Editing a minibinder against a Shewanella response regulator receiver domain

The target is a response regulator receiver domain protein from Shewanella.

Target sequence: MSNILIVDDDVDFSEALLDSLSMLLSHYQFISCGESTQVFDLIYSLPVSLVITDMVMPDVEGIEIITRLKQDCPNIPIIAMSGGGRVGGSNYLILADALGTDAIFDKPLSVLDMSRKIEELLGSS

Starting binder: MLESERRGLKSIIKYLLSQGLSESEAEKKFDKLADILKQIFIEEFGENPEMEKIIKEAKKELKKALKEQEKQ

Modelled complex:
Amino acid sequence: MSNILIVDDDVDFSEALLDSLSMLLSHYQFISCGESTQVFDLIYSLPVSLVITDMVMPDVEGIEIITRLKQDCPNIPIIAMSGGGRVGGSNYLILADALGTDAIFDKPLSVLDMSRKIEELLGSS
Amino acid sequence: MLESERRGLKSIIKYLLSQGLSESEAEKKFDKLADILKQIFIEEFGENPEMEKIIKEAKKELKKALKEQEKQ
């Protein structure tokens, strides 16, 4: 069973996203995390196949998650997402793209489009 | 002061060092990433002249580390 991490400090949003993705992609295990230390604890203890991370989190955590994943776990695809105002959210997604994330989604996002991207990145051929 | 931004710049340096870039390519990419980080900071907190200073310091760290990689 492949594990997919959803990293977002907005618990209500992450639980809703987890529920929706789990219904669309029932052969994956989705796990929500509220902060970066939980992300890496899980990566070192479970077979994690993909990380979905919000960029708008305190203390540059989104940057640290992406850069550390690219350094330590370069084979794990990363989907970045961003909420909030157009101005702030836009720059965070530009940064995520420049750091080499594999896909980018603005909130409010299409869960169907995200599920299709997940299958694409994990090689459903 | 600006501890989060310094951490972000160090994370960018580590990322760039892992990408196998030439000194010129890494410096160009650093300038782009640092400018984006600065714009995010300005949007949230306003202008701060120390931000330019820490970016220049971080760029020097990148250049030094790139030279060390080439020796290997």

All structures and outcomes here are computational predictions, judged at the binding interface rather than measured.

Q: The starting binder is the first template, the best design so far. Its Tyr15 rests on target Thr67, Lys70 and Leu99, Lys29 grazes target Ala98, and Ile40 meets target Asn91, Tyr92 and Leu95. Are Y15D, K29Y and I40L together predicted to favour binding?

A: No, they are strongly unfavourable, and no reliable pose emerges. Replacing a packed ring with a charge may hurt, but the edits cannot be separated.

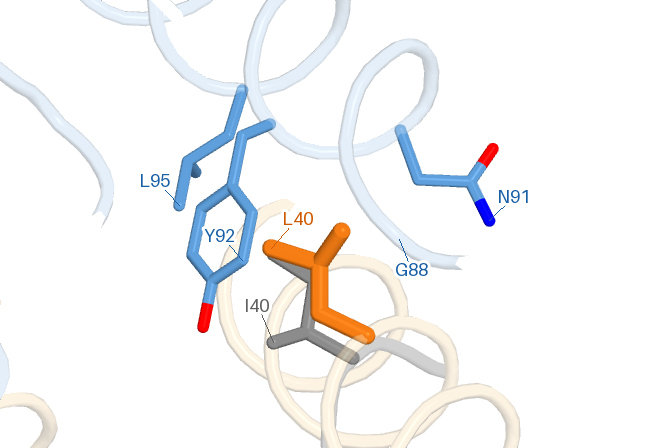
I40L near target Asn91, Tyr92 and Leu95, with the old side chain gray, the new one orange and target residues blue. Only one of the repeated predictions is pictured each time, with dashes for its possible hydrogen bonds; the description keeps to bonds found in a majority of the models.

Q: Binder Tyr15, in the first helix, also hydrogen-bonds to the backbone of target Leu99. How does Y15K alone affect the computed favourability of binding?

A: It goes down, leaving the pose uncertain. A flexible, charged lysine probably replaces the ring poorly, especially beside target Lys70.

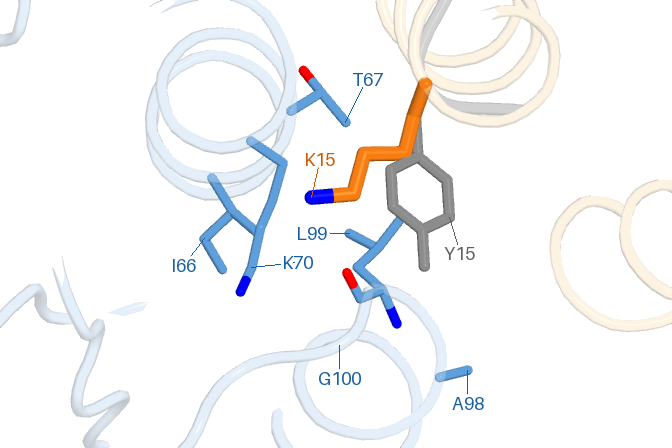
Y15K laid onto the template's pose, near target Thr67, Lys70 and Leu99.

Q: Binder Glu43, in the second helix, touches target Val87 and hydrogen-bonds to Asn91. Following E43I, how does predicted binding compare with the template's?

A: It is comparable, so the template stays. Isoleucine lies against target Val87 and Gly88, perhaps making up for the lost hydrogen bond.

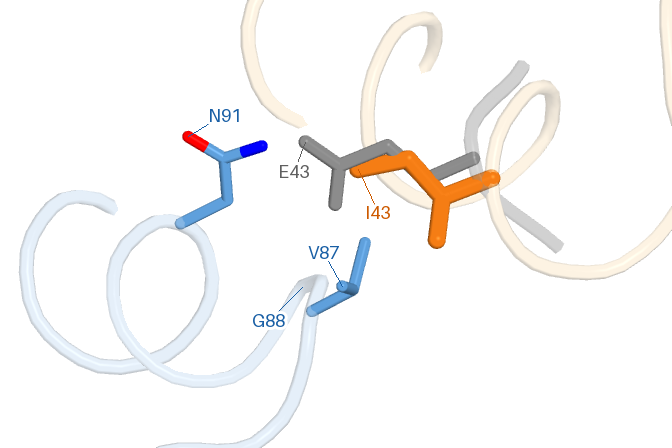
E43I with target Val87, Gly88 and Asn91.

Q: Binder Arg7 forms a salt bridge with target Glu64, Leu33 covers target Ala98 and Leu99, and Glu44 hydrogen-bonds to target Tyr92. Do R7K, L33R and E44N reduce predicted affinity?

A: Yes, it seems to fall sharply, with no dependable pose. Arginine on a nonpolar patch is a plausible cause, though not isolated here.

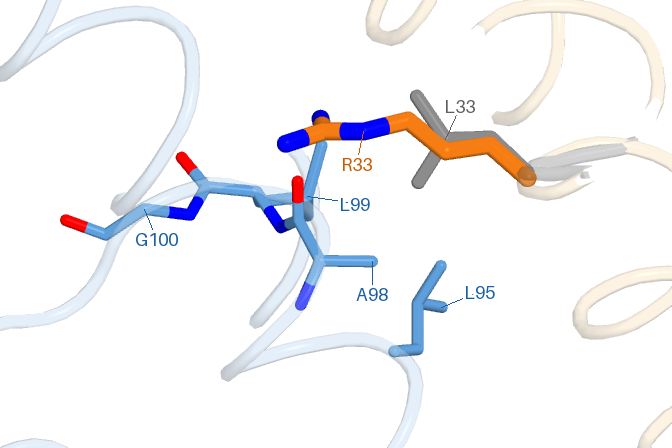
L33R laid onto the template's pose, near target Leu95, Ala98 and Leu99.

Q: Binder Ile40 sits against target Asn91, Tyr92 and Leu95. Does I40Y improve predicted affinity?

A: No, it drops steeply, and the binder cannot be placed reliably. The site probably lacks room for a long ring.

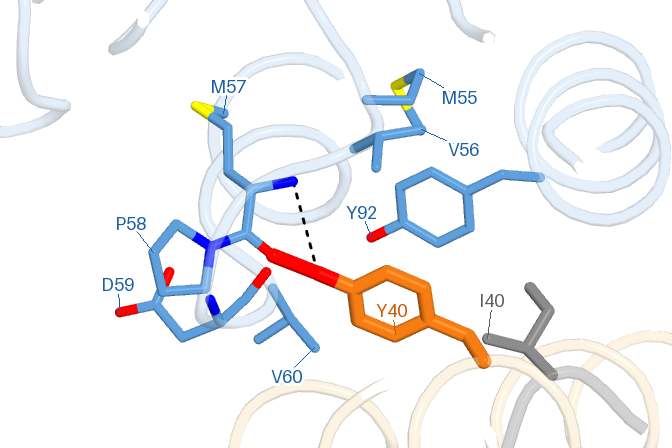
I40Y with target Asp59, Val60 and Tyr92.

Q: Binder Arg7 pairs with target Glu64, Gly8 skims target Val60 and Ile63, and Leu37 brushes target Ile63. Is combining R7W, G8F and L37E expected to be favourable?

A: No, it is very unfavourable and gives no trustworthy pose. Crowding at glycine's position or a charge beside target Ile63 could each contribute.

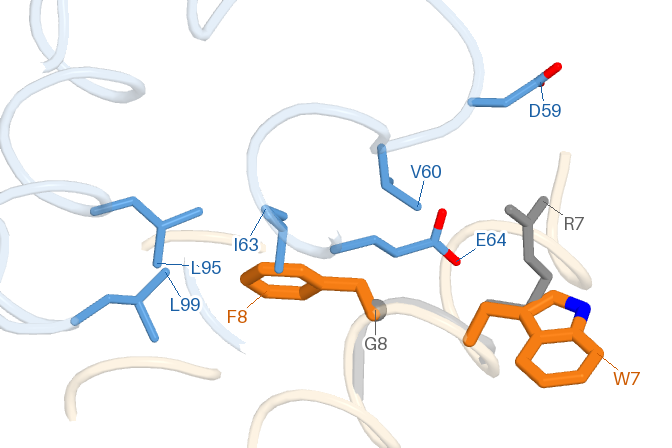
G8F and R7W laid onto the template's pose, near target Val60, Ile63 and Glu64.

Q: Binder Ile36 leans on target Ile94 and Leu95. What does I36A do to the modelled favourability of binding?

A: It is essentially unaffected, and the template stays. Alanine keeps both partners, while binder Lys32, Leu33 and Gln39 gain contacts with target Ile94, Leu95 and Asn91, respectively. These neighbours may offset the smaller side chain and the loss of binder Glu44's hydrogen bond.

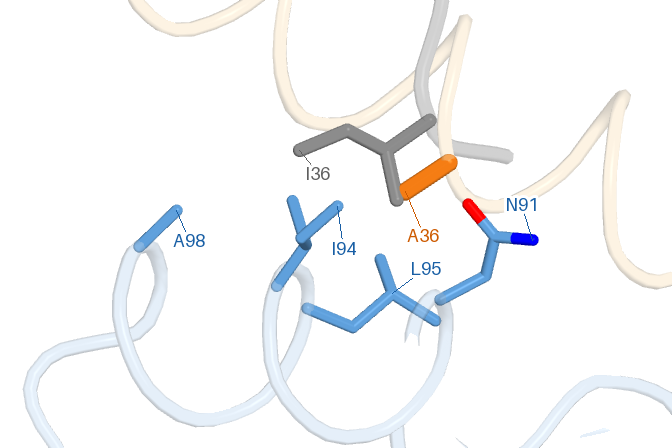
I36A with target Ile94 and Leu95.

Q: Binder Ser4 touches and hydrogen-bonds to Asp59 in a target loop. After S4T, how does the variant compare in predicted binding?

A: It binds comparably and is not kept. Threonine contacts target Asp59 and Val60, but hydrogen bonds from binder positions 4 and 44 disappear, suggesting neither is essential.

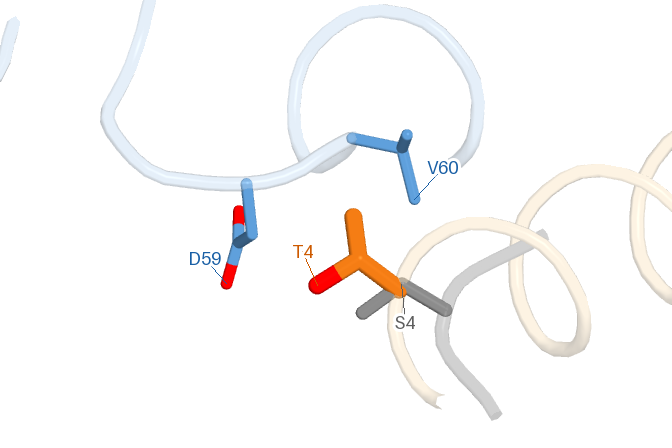
S4T with target Asp59 and Val60.

Q: Does I36N, replacing the binder isoleucine against target Ile94 and Leu95, reduce computed affinity?

A: Yes, affinity seems to decrease, and the pose is unreliable. Since alanine is tolerated, the likely problem is a polar amide facing hydrocarbon that cannot replace its hydrogen bonds to water.

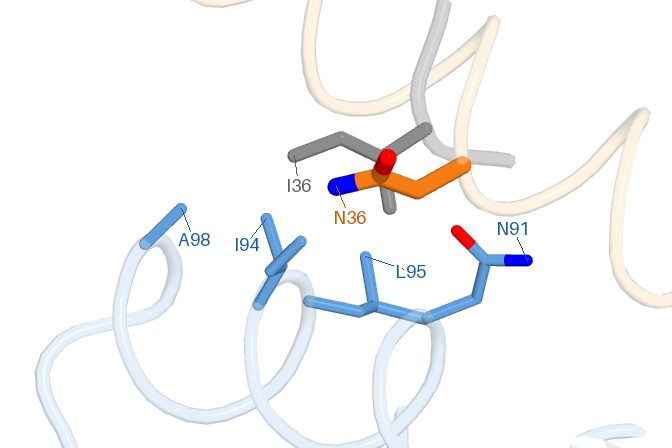
I36N with target Ile94 and Leu95.

Q: Does R7Y, removing binder Arg7's salt bridge to target Glu64, improve predicted affinity?

A: No, it holds steady, as does the template. Tyrosine contacts target Val60 and Glu64, hydrogen-bonding to the latter. Binder Ser18, Phe41 and Glu43 also reach target Gln71, Val60 and Gly88, respectively. The positive charge appears replaceable.

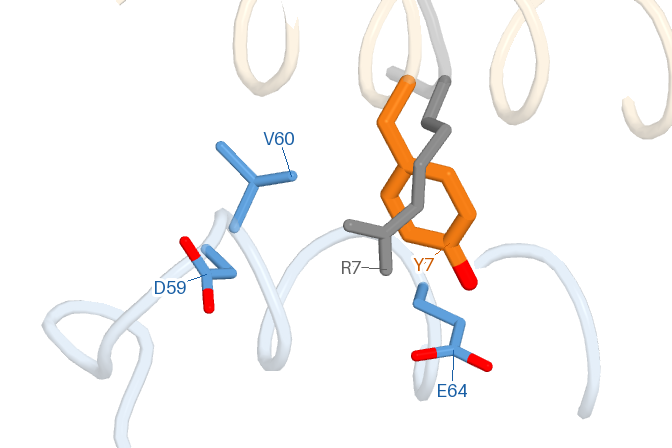
R7Y with target Asp59, Val60 and Glu64.

Q: Binder Tyr15 meets target Thr67, Lys70 and Leu99, Ile36 meets target Ile94 and Leu95, and Glu43 meets target Val87 and Asn91. Are Y15W, I36L and E43V jointly favourable in the prediction?

A: No, they are unfavourable, and the pose is doubtful. All the new residues are hydrophobic, so shape may be at fault, but no single edit can be blamed.

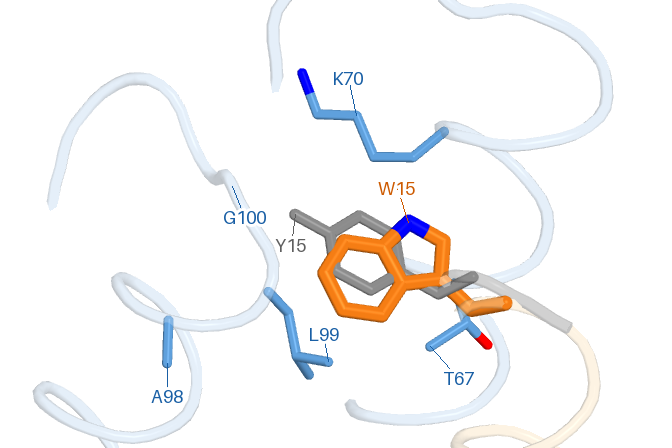
Y15W with target Thr67, Lys70 and Leu99.

Q: Binder Met51, in the third helix, has no lasting contact with the target. How does M51F affect the predicted favourability of binding?

A: It goes up, and this variant becomes the template. Phe51 also stays off the target, although binder Arg7 now touches target Val60 and binder Ser18 touches target Gln71. A shift in the binder's own packing is possible, but direct contacts do not explain the gain.

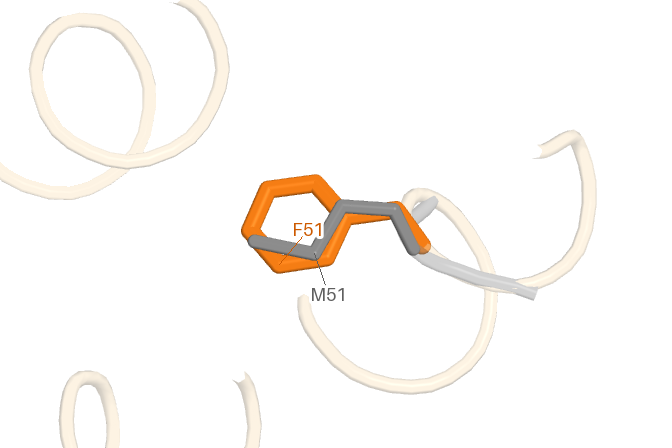
M51F, with no target residue close enough to draw.

Q: Binder Tyr15 still rests on target Thr67, Lys70 and Leu99. Following Y15W alone, how does modelled binding compare with the new template's?

A: It is worse. Tryptophan keeps target Thr67 and Leu99 but loses Lys70 and the backbone hydrogen bond. The new contacts of binder Arg7 and Ser18 also vanish, as does Ser4's hydrogen bond, so the larger ring may displace the first helix.

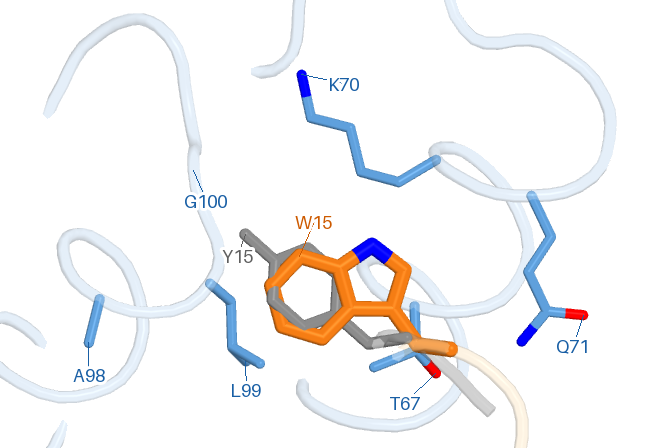
Y15W with target Thr67, Lys70, Gln71 and Leu99.

Q: Binder Leu33 covers target Ala98 and Leu99. Does L33K reduce expected affinity?

A: Yes, it seems to decrease greatly, with no convincing pose. Burying a charge here is probably costly, which also fits the variant containing L33R.

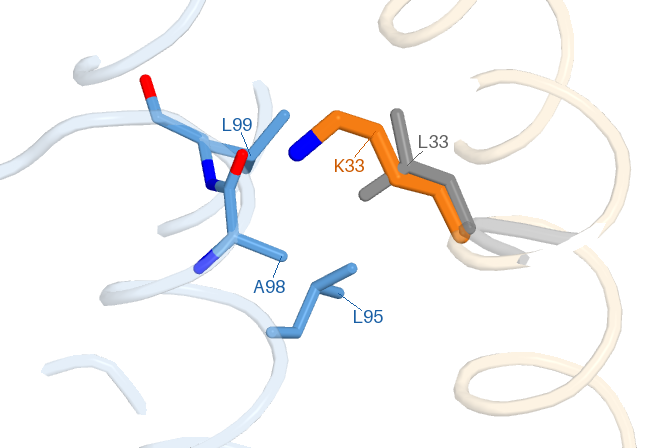
L33K laid onto the template's pose, near target Leu95, Ala98 and Leu99.

Q: Binder Leu37 only just reaches target Ile63 and Leu95. Does L37Y improve computed affinity?

A: No, it is steady, and the edit is not kept. Tyrosine settles against target Ile63, so there seems to be room for a ring but little reward.

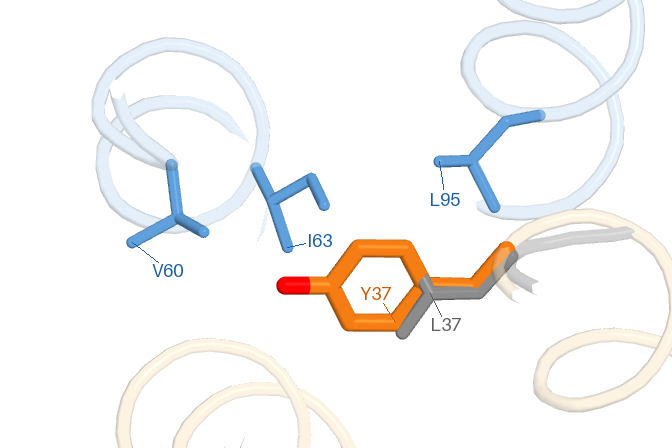
L37Y with target Val60, Ile63 and Leu95.

Q: Binder Phe41, in the second helix, lies against target Val60. Is F41T predicted to be a favourable change?

A: No, it is unfavourable. Threonine makes no lasting target contact, and binder Arg7 loses both its contact with target Val60 and a salt bridge to target Asp59. The ring probably covers the valine and helps position the arginine.

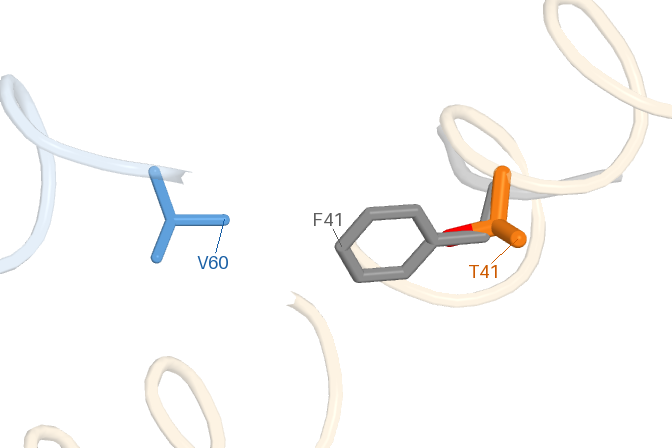
F41T with target Val60.

Q: Binder Ser11, in the first helix, touches target Thr67. How does S11Y affect the computed favourability of binding?

A: It goes up, making this variant the template. Tyrosine spans target Val60, Glu64 and Thr67. Covering surface that serine cannot reach apparently outweighs the loss of binder Arg7's salt bridge to target Glu64.

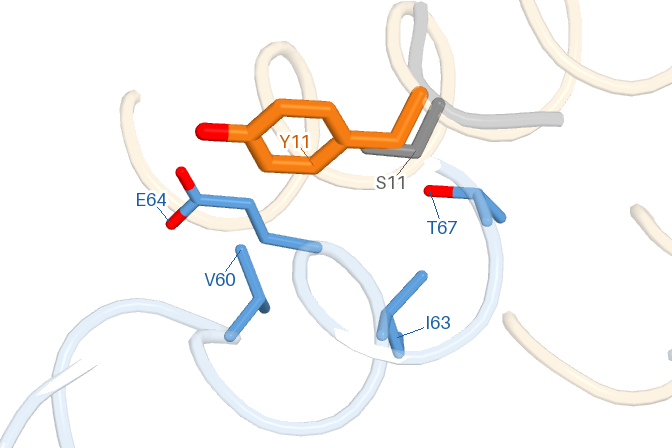
S11Y with target Val60, Ile63, Glu64 and Thr67.

Q: Binder Lys14 grazes target Gln71, Tyr15 rests on target Thr67, Lys70 and Leu99, and binder Glu70 has no regular target contact. Following K14N, Y15F and E70A, how does predicted binding compare with the template's?

A: It is better, and all three edits are kept. Phe15 retains the same partners, Asn14 still only grazes target Gln71, and Ala70 stays clear, while binder Glu44 loses touch with target Tyr92. The hydroxyl at position 15 appears dispensable, but the contacts neither explain the gain nor single out an edit.

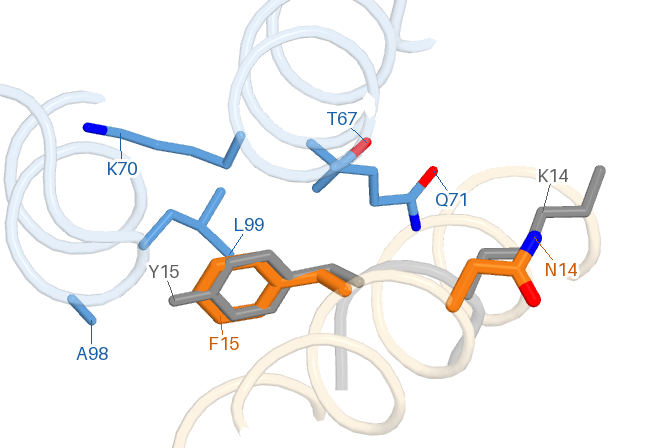
Y15F and K14N with target Thr67, Lys70, Gln71 and Leu99.

The best design carries S11Y, K14N, Y15F, M51F and E70A. It has a confidently modelled interface and is predicted to bind far better than the starting binder.

Final binder: MLESERRGLKYIINFLLSQGLSESEAEKKFDKLADILKQIFIEEFGENPEFEKIIKEAKKELKKALKEQAKQ

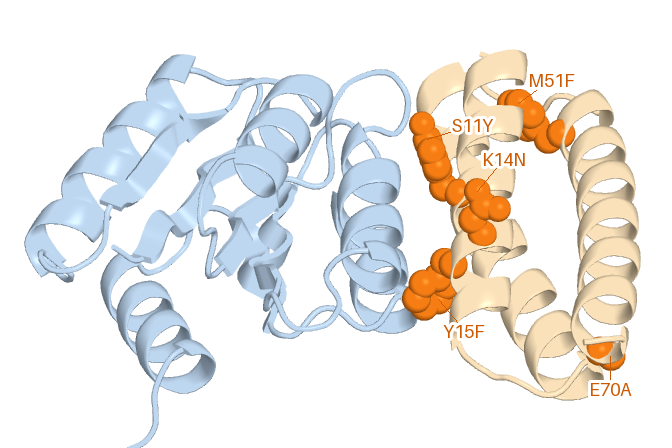
The final complex, with the target pale blue, the binder pale orange and side chains that differ from the start as orange spheres.

The predictions favour aromatic and nonpolar side chains on the binder's first two helices. In the first, they favour tyrosine at 11, across target Val60, Glu64 and Thr67, and phenylalanine or tyrosine at 15, against target Thr67, Lys70 and Leu99. In the second, they favour leucine at 33, isoleucine or alanine at 36 and isoleucine at 40, all around target Leu95, plus phenylalanine at 41 over target Val60. Phenylalanine at 51 seems to help indirectly.

The polar contacts look more negotiable. Binder Ser4 and Arg7 end up bonded to target Asp59, and binder Glu43 to target Asn91 and the Gly88 backbone, yet each position tolerates a substitution. The predictions argue against lysine at 15 or 33, asparagine at 36, oversized rings such as tryptophan at 15 or tyrosine at 40, and shrinking position 41 to threonine.